# Side-chain swaps in a minibinder against a Ruegeria DUF1223 protein

The target is a DUF1223 domain-containing protein from Ruegeria.

Target sequence: MVRIAPAAVFASLLCATTVAAESDPVVVELFTSQGCSACPPADRLMHDLAQREDVIGLALHVDYWDYIGWKDEFADPSHTERQRDYARQAGRSMIFTPQMVVNGQQDVVGAHVYELNQLIDAHLTAAAEAEVVATRTGSEVLVDVTPVELPEGEAYDVRVVQYTPMRHASIRRGELAGYEMEYANVVESWHIAGQWDGAASQQFSVKLTADLPAVALIQRVGHGPIVAAARVK

Starting binder sequence: MSAVERRREEIRREILEIAAEVLALALPADREGFRKQAEADLDALEEADEATVEAPLRQMRHLRAMQEEERRRRQ

The two are predicted to dock like this:
């Protein structure tokens, strides 16, 4: 009567650190102005968003408050036009500040923290539609996009955005006269890398104009959904 | 009630009146945007001090003016 012992399984415990591909961060665009009396609470909230690894917070200063006693030196007409494009995409004609737009899809009043966090959480848990990796060498950025699950027949704009992490303003006139303000992640420039058809992995390149941090945004043409975003590394 | 608190109450009332006016004239698709702007200005009003209490009202009056301009363009 003999029992044959099973062969000892030699378990090598390789601590495979799963390289968690960082899930794509959720993009939150704040439309704001130094001339907007309702905006400071949203501007303060942007500082908190800027500290989150799972969020890309961007402050876009609009120009349509500039003639009411204080010109916002951070304002750019292209930011106002981007806000109008979002409104038109939603079938609206009116724009407002402060406005936060989440992944180019839903918006909230800029200081409504509970509502904003619910949207961010929904986007963080949604299935990925595309992936993007962006890498910088000197002034050149390479943007690698990969489809995951995208509808057929759509096109996507590939952009790289540069921003200043902290800007200061001493507001001397207008609605916020006497305020000293700090602004997080103030958008400085937009760089168009190209347009992607979403069919296969593709690489784009663009030259940047400043030594500033950058993010890549992959957005359905016509200011539709942002389907992927990444910090440029 | 302090003077600034009395003024805040007067401004709150006027902001709500402007909001009602703009909502009554708004296209259906624009109504949520007008509500959101009114909410933002009311929030700013509640946080305002004596130096800043007037600003939310001026911003709401500007919103009404923008709506009127847009309505004229659509005639």
């Amino acid at each position: 009567m003999v029992r044959i012992a099973p062969a000892a399984v030699f378990a090598s415990l390789l601590c495979a650190t799963t390289v968690a591909a960082e899930s794509d961060p959720v993009v939150v665009e704040l439309f704001t102005s130094q001339g907007c009396s309702a905006c400071p609470p949203a501007d303060r909230l942007m500082h908190d968003l800027a500290q989150r690894e799972d969020v890309i917070g961007l402050a876009l200063h609009v120009d349509y408050w500039d003639y009411i006693g204080w010109k916002d030196e951070f304002a750019d007409p292209s930011h106002t036009e981007r806000q109008r494009d979002y409104a038109r995409q939603a079938g609206r004609s009116m724009i407002f500040t402060p406005q936060m737009v989440v992944n180019g899809q839903q918006d909230v009043v800029g200081a409504h923290v509970y509502e904003l966090n619910q949207l961010i959480d929904a986007h963080l848990t949604a299935a990925a539609e595309a992936e993007v990796v962006a890498t910088r060498t000197g002034s050149e950025v390479l943007v690698d996009v990969t489809p995951v699950e995208l509808p057929e027949g759509e096109a996507y704009d590939v952009r790289v955005v540069q921003y200043t992490p902290m800007r200061h303003a001493s507001i001397r006139r207008g609605e916020l006269a006497g305020y000293e303000m700090e602004y997080a992640n103030v958008v400085e420039s937009w760089h168009i890398a190209g347009q992607w058809d979403g069919a296969a992995s593709q690489q784009f390149s663009v030259k940047l104009t400043a030594d500033l941090p950058a993010v890549a945004l992959i957005q359905r043409v016509g200011h539709g959904p942002i389907v992927a975003a990444a910090r440029v590394k | 009630m302090s003077a600034v608190e009395r003024r805040r109450e007067e401004i709150r009332r006027e902001i709500l009146e402007i909001a009602a006016e703009v909502l009554a004239l708004a296209l259906p698709a624009d109504r949520e945007g007008f509500r959101k702007q009114a909410e933002a200005d009311l929030d700013a009003l509640e946080e305002a001090d004596e130096a800043t209490v007037e600003a939310p009202l001026r911003q709401m009056r500007h919103l009404r003016a923008m709506q009127e301009e847009e309505r004229r363009r659509r005639q």

Every structure and outcome here is a computed view of the interface, not a laboratory measurement.

## Design 1: p.Phe34Leu

Phe34, in the binder's second helix, rests against target Met94 and is swapped for leucine. Judged against the starting design, p.Phe34Leu confers greatly improved predicted binding, and this becomes the running best.

Leu34 lies against target Phe96 instead. Elsewhere, binder Ala29 meets target Arg92, and binder His62 hydrogen-bonds to the backbone of target Tyr64. A smaller side chain that is still hydrophobic may let both helices settle more closely onto the target's loops.

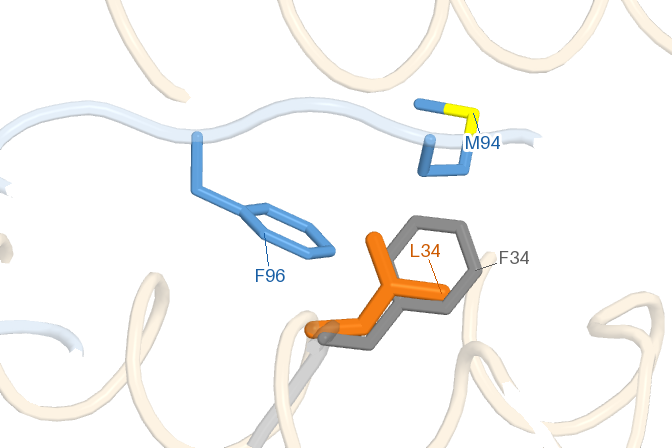
The p.Phe34Leu swap, with the old side chain in gray, the new one in orange, and target Met94 and Phe96 in blue. The close-ups each come from a single predicted structure, whose polar contacts are dashed; only those that persist from model to model count as bonds in the text.

## Design 2: p.Gln59Asp

Binder Gln59, in the third helix, touches target Cys36 and Trp65 and hydrogen-bonds to the backbone and side chain of target Ser37. The swap to aspartate strengthens modelled binding and is carried forward.

Asp59 keeps the Ser37 bonds and the Trp65 contact but leaves Cys36. With no new partner to explain the gain, a plausible reading is that a shorter, less flexible side chain makes the same bonds at a lower cost in lost motion.

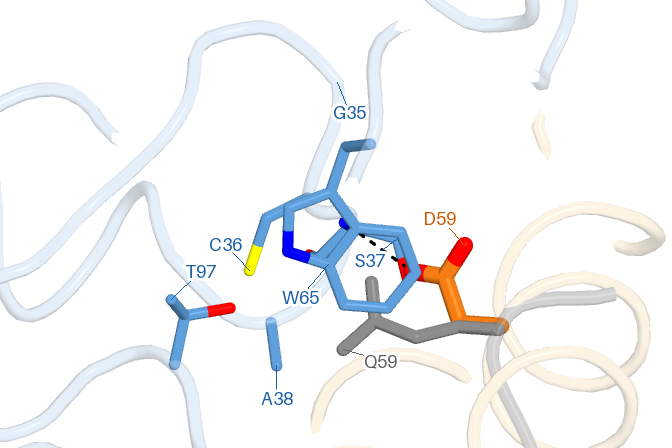
The p.Gln59Asp swap near target Cys36, Ser37 and Trp65.

## Design 3: p.Asp59Phe/p.Met66Leu

Both swaps fall in the binder's third helix, where Asp59 engages target Ser37 and Trp65, and Met66 leans on target Tyr64. For this variant, the predicted strength of binding shrinks sharply, so neither swap is kept.

Phe59 contacts target Cys36, Trp65 and Glu175, while Leu66 stays on Tyr64. A phenyl ring cannot replace the hydrogen bonds to Ser37, which is the likeliest cause, although the effect of Leu66 cannot be separated out.

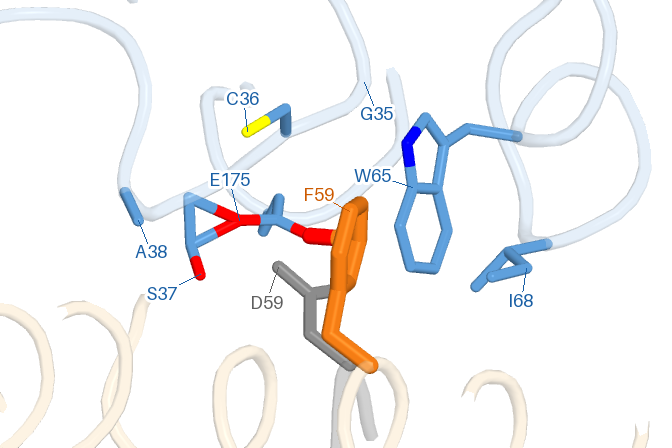
The p.Asp59Phe swap among target Cys36, Ser37, Trp65 and Glu175.

## Design 4: p.Gln67Phe

Gln67, further along the binder's third helix, sits against target Met94. Placing phenylalanine here leaves predicted binding about as it is, and the running best stands.

Phe67 touches the same methionine. Aromatic rings often pair well with methionine, but this one finds no additional partner and seems to offer little that glutamine does not.

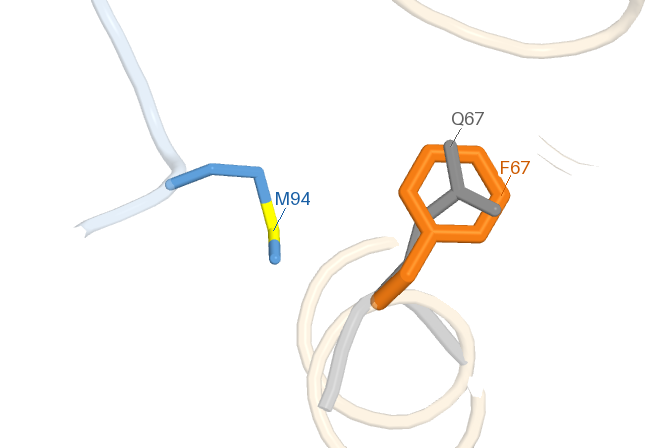
The p.Gln67Phe swap beside target Met94.

## Design 5: p.Ala55Tyr

Binder Ala55, early in the third helix, contacts target Glu175. Judged against the running best, p.Ala55Tyr confers no clear change in computed binding, and alanine stays.

Tyr55 rests on target Leu176 instead. Trading one loop contact for its neighbor probably comes out about even.

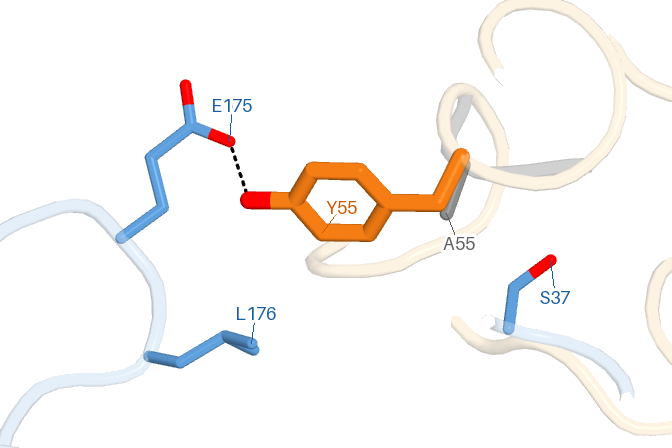
The p.Ala55Tyr swap with target Ser37, Glu175 and Leu176.

## Design 6: p.Leu63Ile/p.Glu70Pro

In the binder's third helix, Leu63 grazes target Met94 and Phe96, and Glu70 lies against Met94. Swapping them for isoleucine and proline weakens predicted binding, and the pair is dropped.

Ile63 meets target Trp65, Pro70 only brushes target Ser93, and binder Arg74 loses its hydrogen bond to that serine. Proline lacks the backbone NH that a helix relies on, so it may distort this end of the helix, though isoleucine could share the blame.

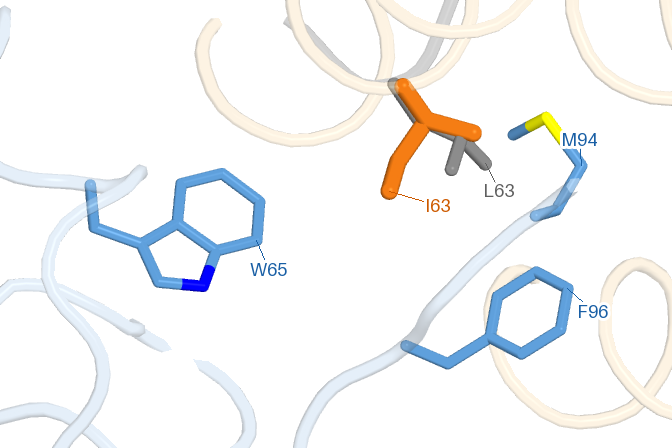
The p.Leu63Ile swap near target Trp65, Met94 and Phe96.

## Design 7: p.Asp30Leu

Asp30, in the binder's second helix, nestles against target Arg92, Ser93 and Met94. It hydrogen-bonds to the backbone of the latter two and to the serine hydroxyl. For the p.Asp30Leu variant, the expected strength of binding falls steeply, and aspartate is retained.

The variant cannot be placed reliably on the target, so its contacts are unknown. Leucine is similar in size but its side chain cannot accept hydrogen bonds, which suggests that the polar grip on this loop anchors the binder.

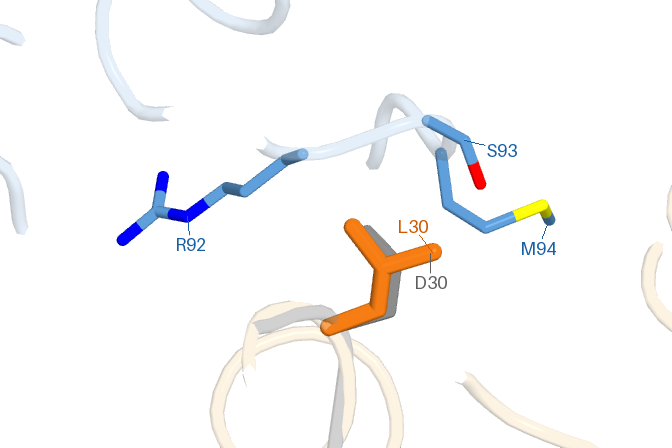
The p.Asp30Leu variant laid onto the earlier design's pose, with target Arg92, Ser93 and Met94.

## Design 8: p.Ala40Tyr/p.Glu70Thr

Binder Ala40, in the second helix, skims target Ala38, while binder Glu70 contacts target Met94. Putting tyrosine and threonine at these positions greatly weakens modelled binding, and neither is kept.

Tyr40 hydrogen-bonds to the backbone of target Ala38 and presses on Ala38, Pro98 and Gly110, while Thr70 touches target Ser93 and Met94. However, binder Leu34 shifts from target Phe96 to Met94, and binder Asp59 loses its bonds to target Ser37. The bulky tyrosine may lever the binder out of position, gaining local contacts at the expense of better ones, but it is not tested alone.

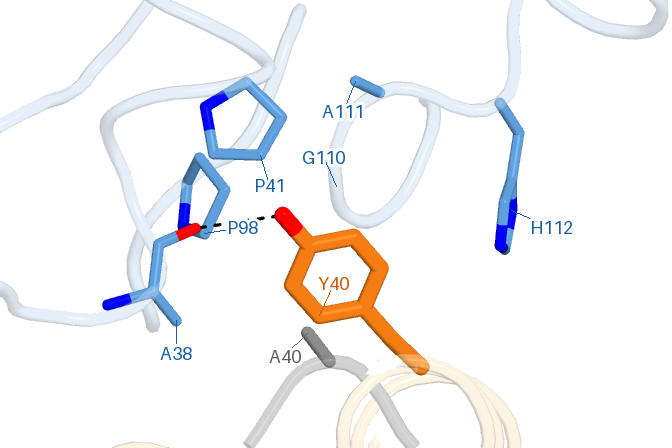
The p.Ala40Tyr swap among target Ala38, Pro98 and Gly110.

## Design 9: p.Asp41Phe/p.Arg73Lys

Asp41, in the binder's second helix, makes only glancing contact with target Ser37 and Ala38. Arg73, in its third helix, has no lasting target partner. Judged against the running best, p.Asp41Phe/p.Arg73Lys confers improved predicted binding, and both swaps are carried forward.

Phe41 settles against target Ala38 and Trp65, while Lys73 remains unengaged. Binder Leu34 adds target Met94, and target Tyr67 gains a contact from binder Arg58 and a hydrogen bond from binder Asp59. A ring covering nonpolar surface is the likelier source of the gain, though no design separates the two swaps.

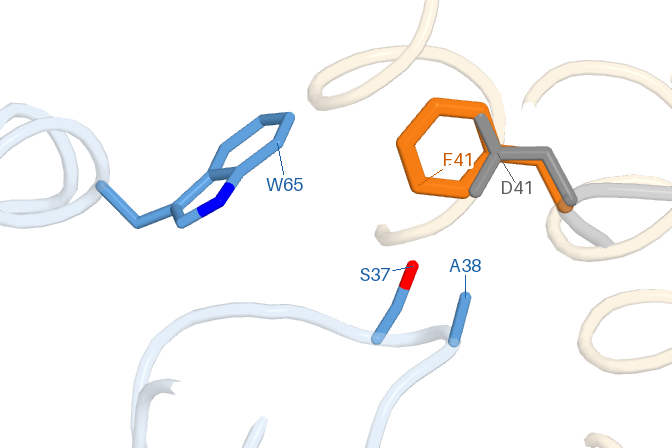
The p.Asp41Phe swap beside target Ser37, Ala38 and Trp65.

## Design 10: p.Gln37Ser/p.Pro56Tyr

Binder Gln37, in the second helix, lies along target Phe96 and hydrogen-bonds to the backbone of target Thr97. Binder Pro56, in the third, touches target Ser37. Swapping them for serine and tyrosine severely weakens predicted binding, so the running best is unchanged.

No dependable arrangement of the complex emerges. Serine is probably too short to reach Thr97, and tyrosine may crowd the target's Ser37 loop. Either or both could account for the loss.

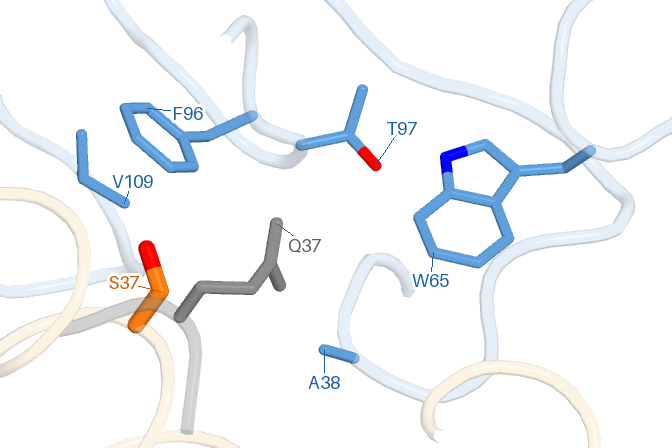
The p.Gln37Ser swap, with the variant laid onto the earlier design's pose near target Phe96 and Thr97.

## Design 11: p.Ala51Met

Ala51, in the loop between the binder's second and third helices, just reaches target Glu175. For the p.Ala51Met variant, the computed strength of binding persists at about the same level, and the swap is not adopted.

Met51 likewise only grazes Glu175, so its extra length appears to go unused. Binder Arg58 stops resting on target Tyr67 and Ile68, with no evident penalty.

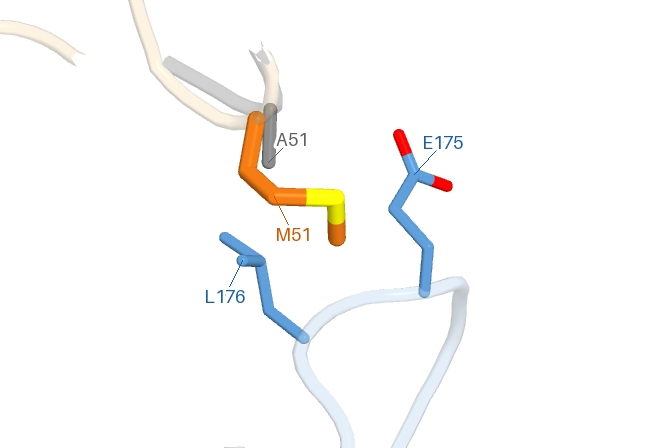
The p.Ala51Met swap near target Glu175 and Leu176.

## Design 12: p.Ala55Tyr

This swap returns in a binder that now carries Phe41 and Lys73, with Ala55 still against target Glu175. Tyrosine leaves expected binding essentially as is and is set aside.

This time Tyr55 stays on Glu175. Binder Ala44 meets target Ser37, and binder Glu70 forms a salt bridge with target Arg84. These extra contacts do not explain the flat result.

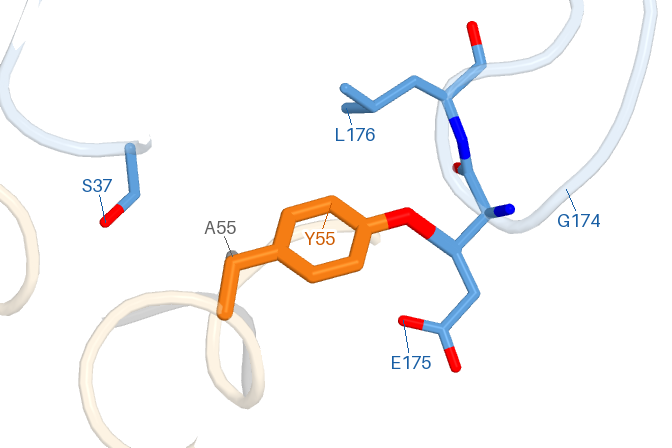
The p.Ala55Tyr swap with target Ser37, Gly174, Glu175 and Leu176.

## Design 13: p.Leu27Ile

Leu27, in the loop before the binder's second helix, lightly touches target Ser93. Judged against the running best, p.Leu27Ile confers no appreciable change in predicted binding, and leucine remains.

Ile27 contacts target Arg92, and binder Glu70 picks up Ser93. Moving a branch point in a peripheral side chain probably alters too little to matter.

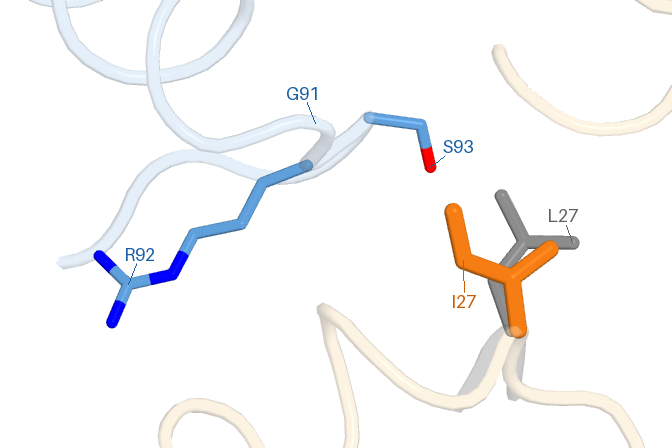
The p.Leu27Ile swap beside target Gly91, Arg92 and Ser93.

## Design 14: p.Val22Met/p.Asp59Asn

Val22, in the binder's first helix, has no consistent target contact. Binder Asp59 hydrogen-bonds to target Ser37 and Tyr67 and rests on Trp65. Swapping in methionine and asparagine leaves modelled binding roughly unchanged, and neither is carried forward.

Met22 brushes target Met94. Asn59 keeps Ser37 and Trp65 and trades the Tyr67 bond for one to the backbone of target Gly35, while other contacts rearrange, mostly around Met94. Unless Met22 masks a loss, size and hydrogen-bonding geometry seem to matter more than charge at position 59.

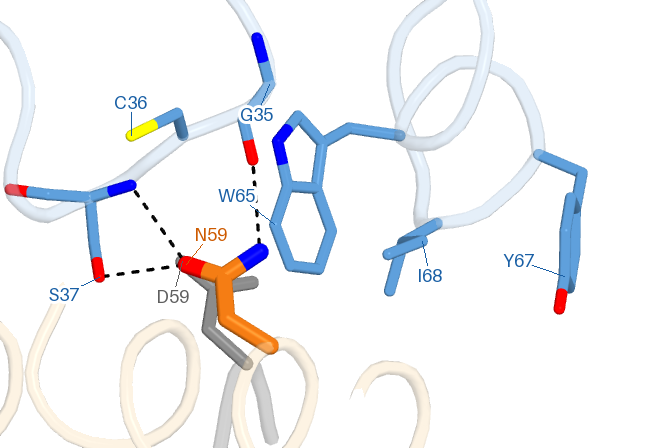
The p.Asp59Asn swap among target Gly35, Ser37, Trp65 and Tyr67.

## Design 15: p.Ala55Asn

Binder Ala55, which abuts target Glu175, becomes asparagine. For this variant, the predicted strength of binding holds about steady, and the running best stands.

Asn55 only skims target Ser37, which binder Ala44 now also touches, and binder Arg58 loses its salt bridge to Glu175. Together with the tyrosine designs, this suggests that position 55 tolerates quite different side chains.

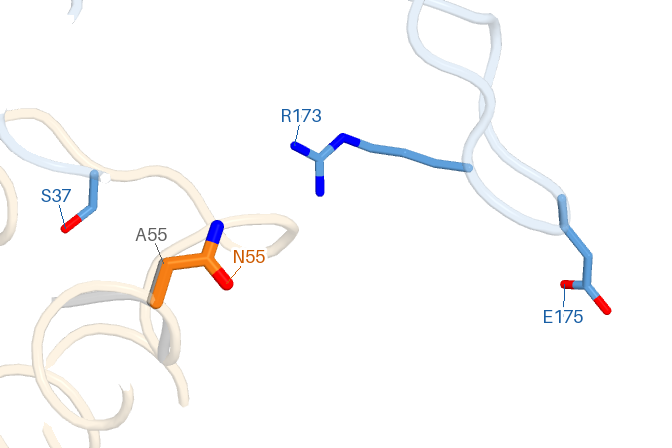
The p.Ala55Asn swap near target Ser37, Arg173 and Glu175.

## Design 16: p.Phe41Tyr

Binder Phe41 sits against target Ala38 and Trp65. Adding a hydroxyl through p.Phe41Tyr leaves computed binding much as it is, so phenylalanine stays.

Tyr41 keeps Ala38 but not Trp65, and binder Arg58 gains a hydrogen bond to the backbone of target Gly35. Either ring seems to serve, so direct contact with Trp65 may be dispensable here.

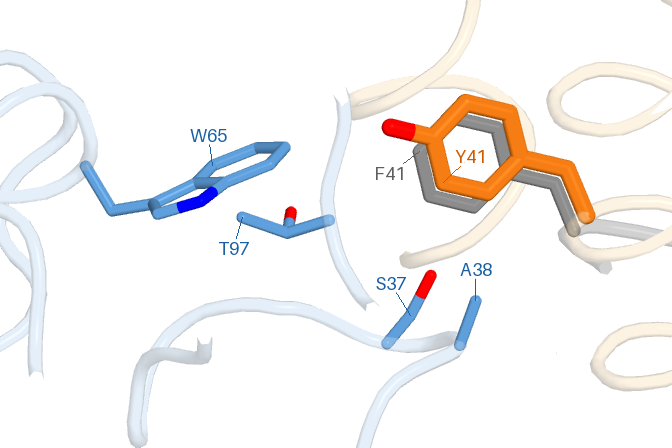
The p.Phe41Tyr swap with target Ser37, Ala38, Trp65 and Thr97.

## Design 17: p.His62Gln

His62, in the binder's third helix, lies against target Trp65 and Tyr67 and hydrogen-bonds to the backbone of target Tyr64. Judged against the running best, p.His62Gln confers no real change in predicted binding and is not kept.

Gln62 retains both aromatic neighbors without the hydrogen bond. Binder Ala44 gains target Ser37, while binder Ala55 leaves target Glu175. Covering the rings may be the main job of position 62.

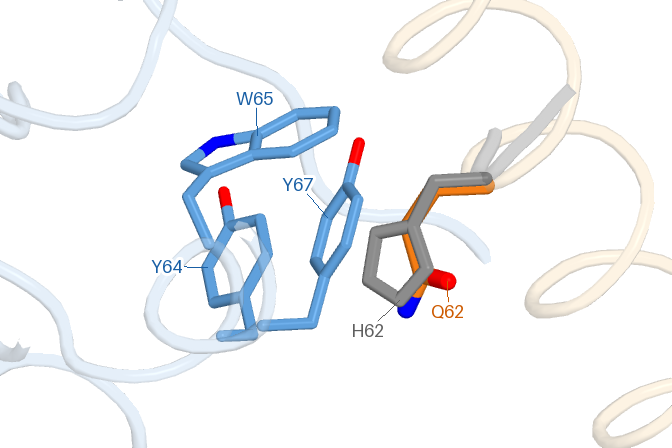
The p.His62Gln swap beside target Tyr64, Trp65 and Tyr67.

## Design 18: p.Asp59Thr

Binder Asp59, bonded to target Ser37 and Tyr67 and resting on Trp65, becomes threonine. The swap weakens modelled binding, and aspartate is retained.

Thr59 keeps Trp65 and the bond to the Ser37 side chain, but loses those to the Ser37 backbone and Tyr67. Binder Pro56 and Arg58 also let go of Ser37 and Tyr67, respectively. Threonine's hydroxyl probably cannot span the partners that aspartate or asparagine can.

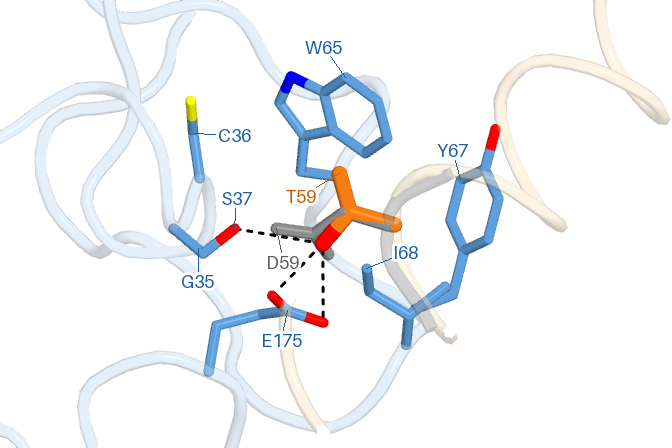
The p.Asp59Thr swap among target Ser37, Trp65 and Tyr67.

## The overall best: p.Phe34Leu/p.Asp41Phe/p.Gln59Asp/p.Arg73Lys

Design 9 is the overall best. It is predicted to bind far better than the starting design, and its interface is modelled with confidence.

Final binder sequence: MSAVERRREEIRREILEIAAEVLALALPADREGLRKQAEAFLDALEEADEATVEAPLRDMRHLRAMQEEERRKRQ

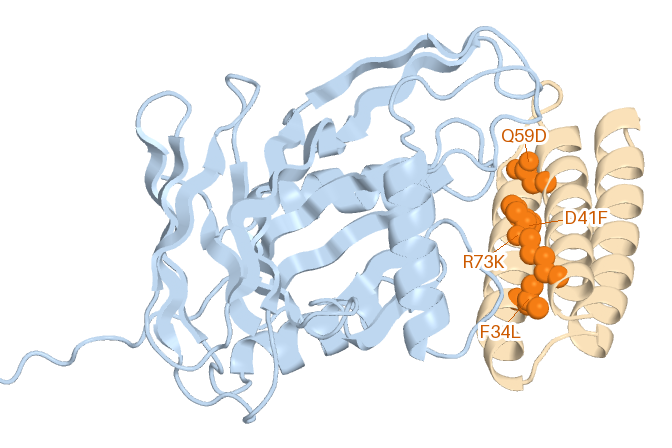
The whole final complex, with the target in pale blue, the binder in pale orange, and side chains that differ from the start as orange spheres.

## What this target wants from a binder

The predictions favor a binder whose second and third helices hold the target's loops through well-placed polar groups. Binder position 30 favors aspartate, which grips target Ser93 and the Met94 backbone. Binder position 59 favors a short side chain that bonds to both the backbone and hydroxyl of target Ser37: aspartate, or apparently asparagine, ahead of glutamine or threonine. Binder Gln37 and Pro56 also look worth preserving, although they are only changed together.

Around these anchors, the predictions favor fitted hydrophobic side chains. Leucine outdoes phenylalanine at binder position 34, against target Met94 and Phe96, and an aromatic ring probably suits binder position 41, over target Ala38. Histidine or glutamine at binder position 62 can cover target Trp65 and Tyr67. The swaps tried at binder positions 27, 51, 55 and 67 make little predicted difference.

The predictions disfavor replacing a polar anchor with a hydrophobic side chain. Paired swaps also caution against bulk at binder positions 40 and 56 and proline at position 70. Added contacts alone do not make a better design, especially when they cost hydrogen bonds to the target's Ser37 or Ser93.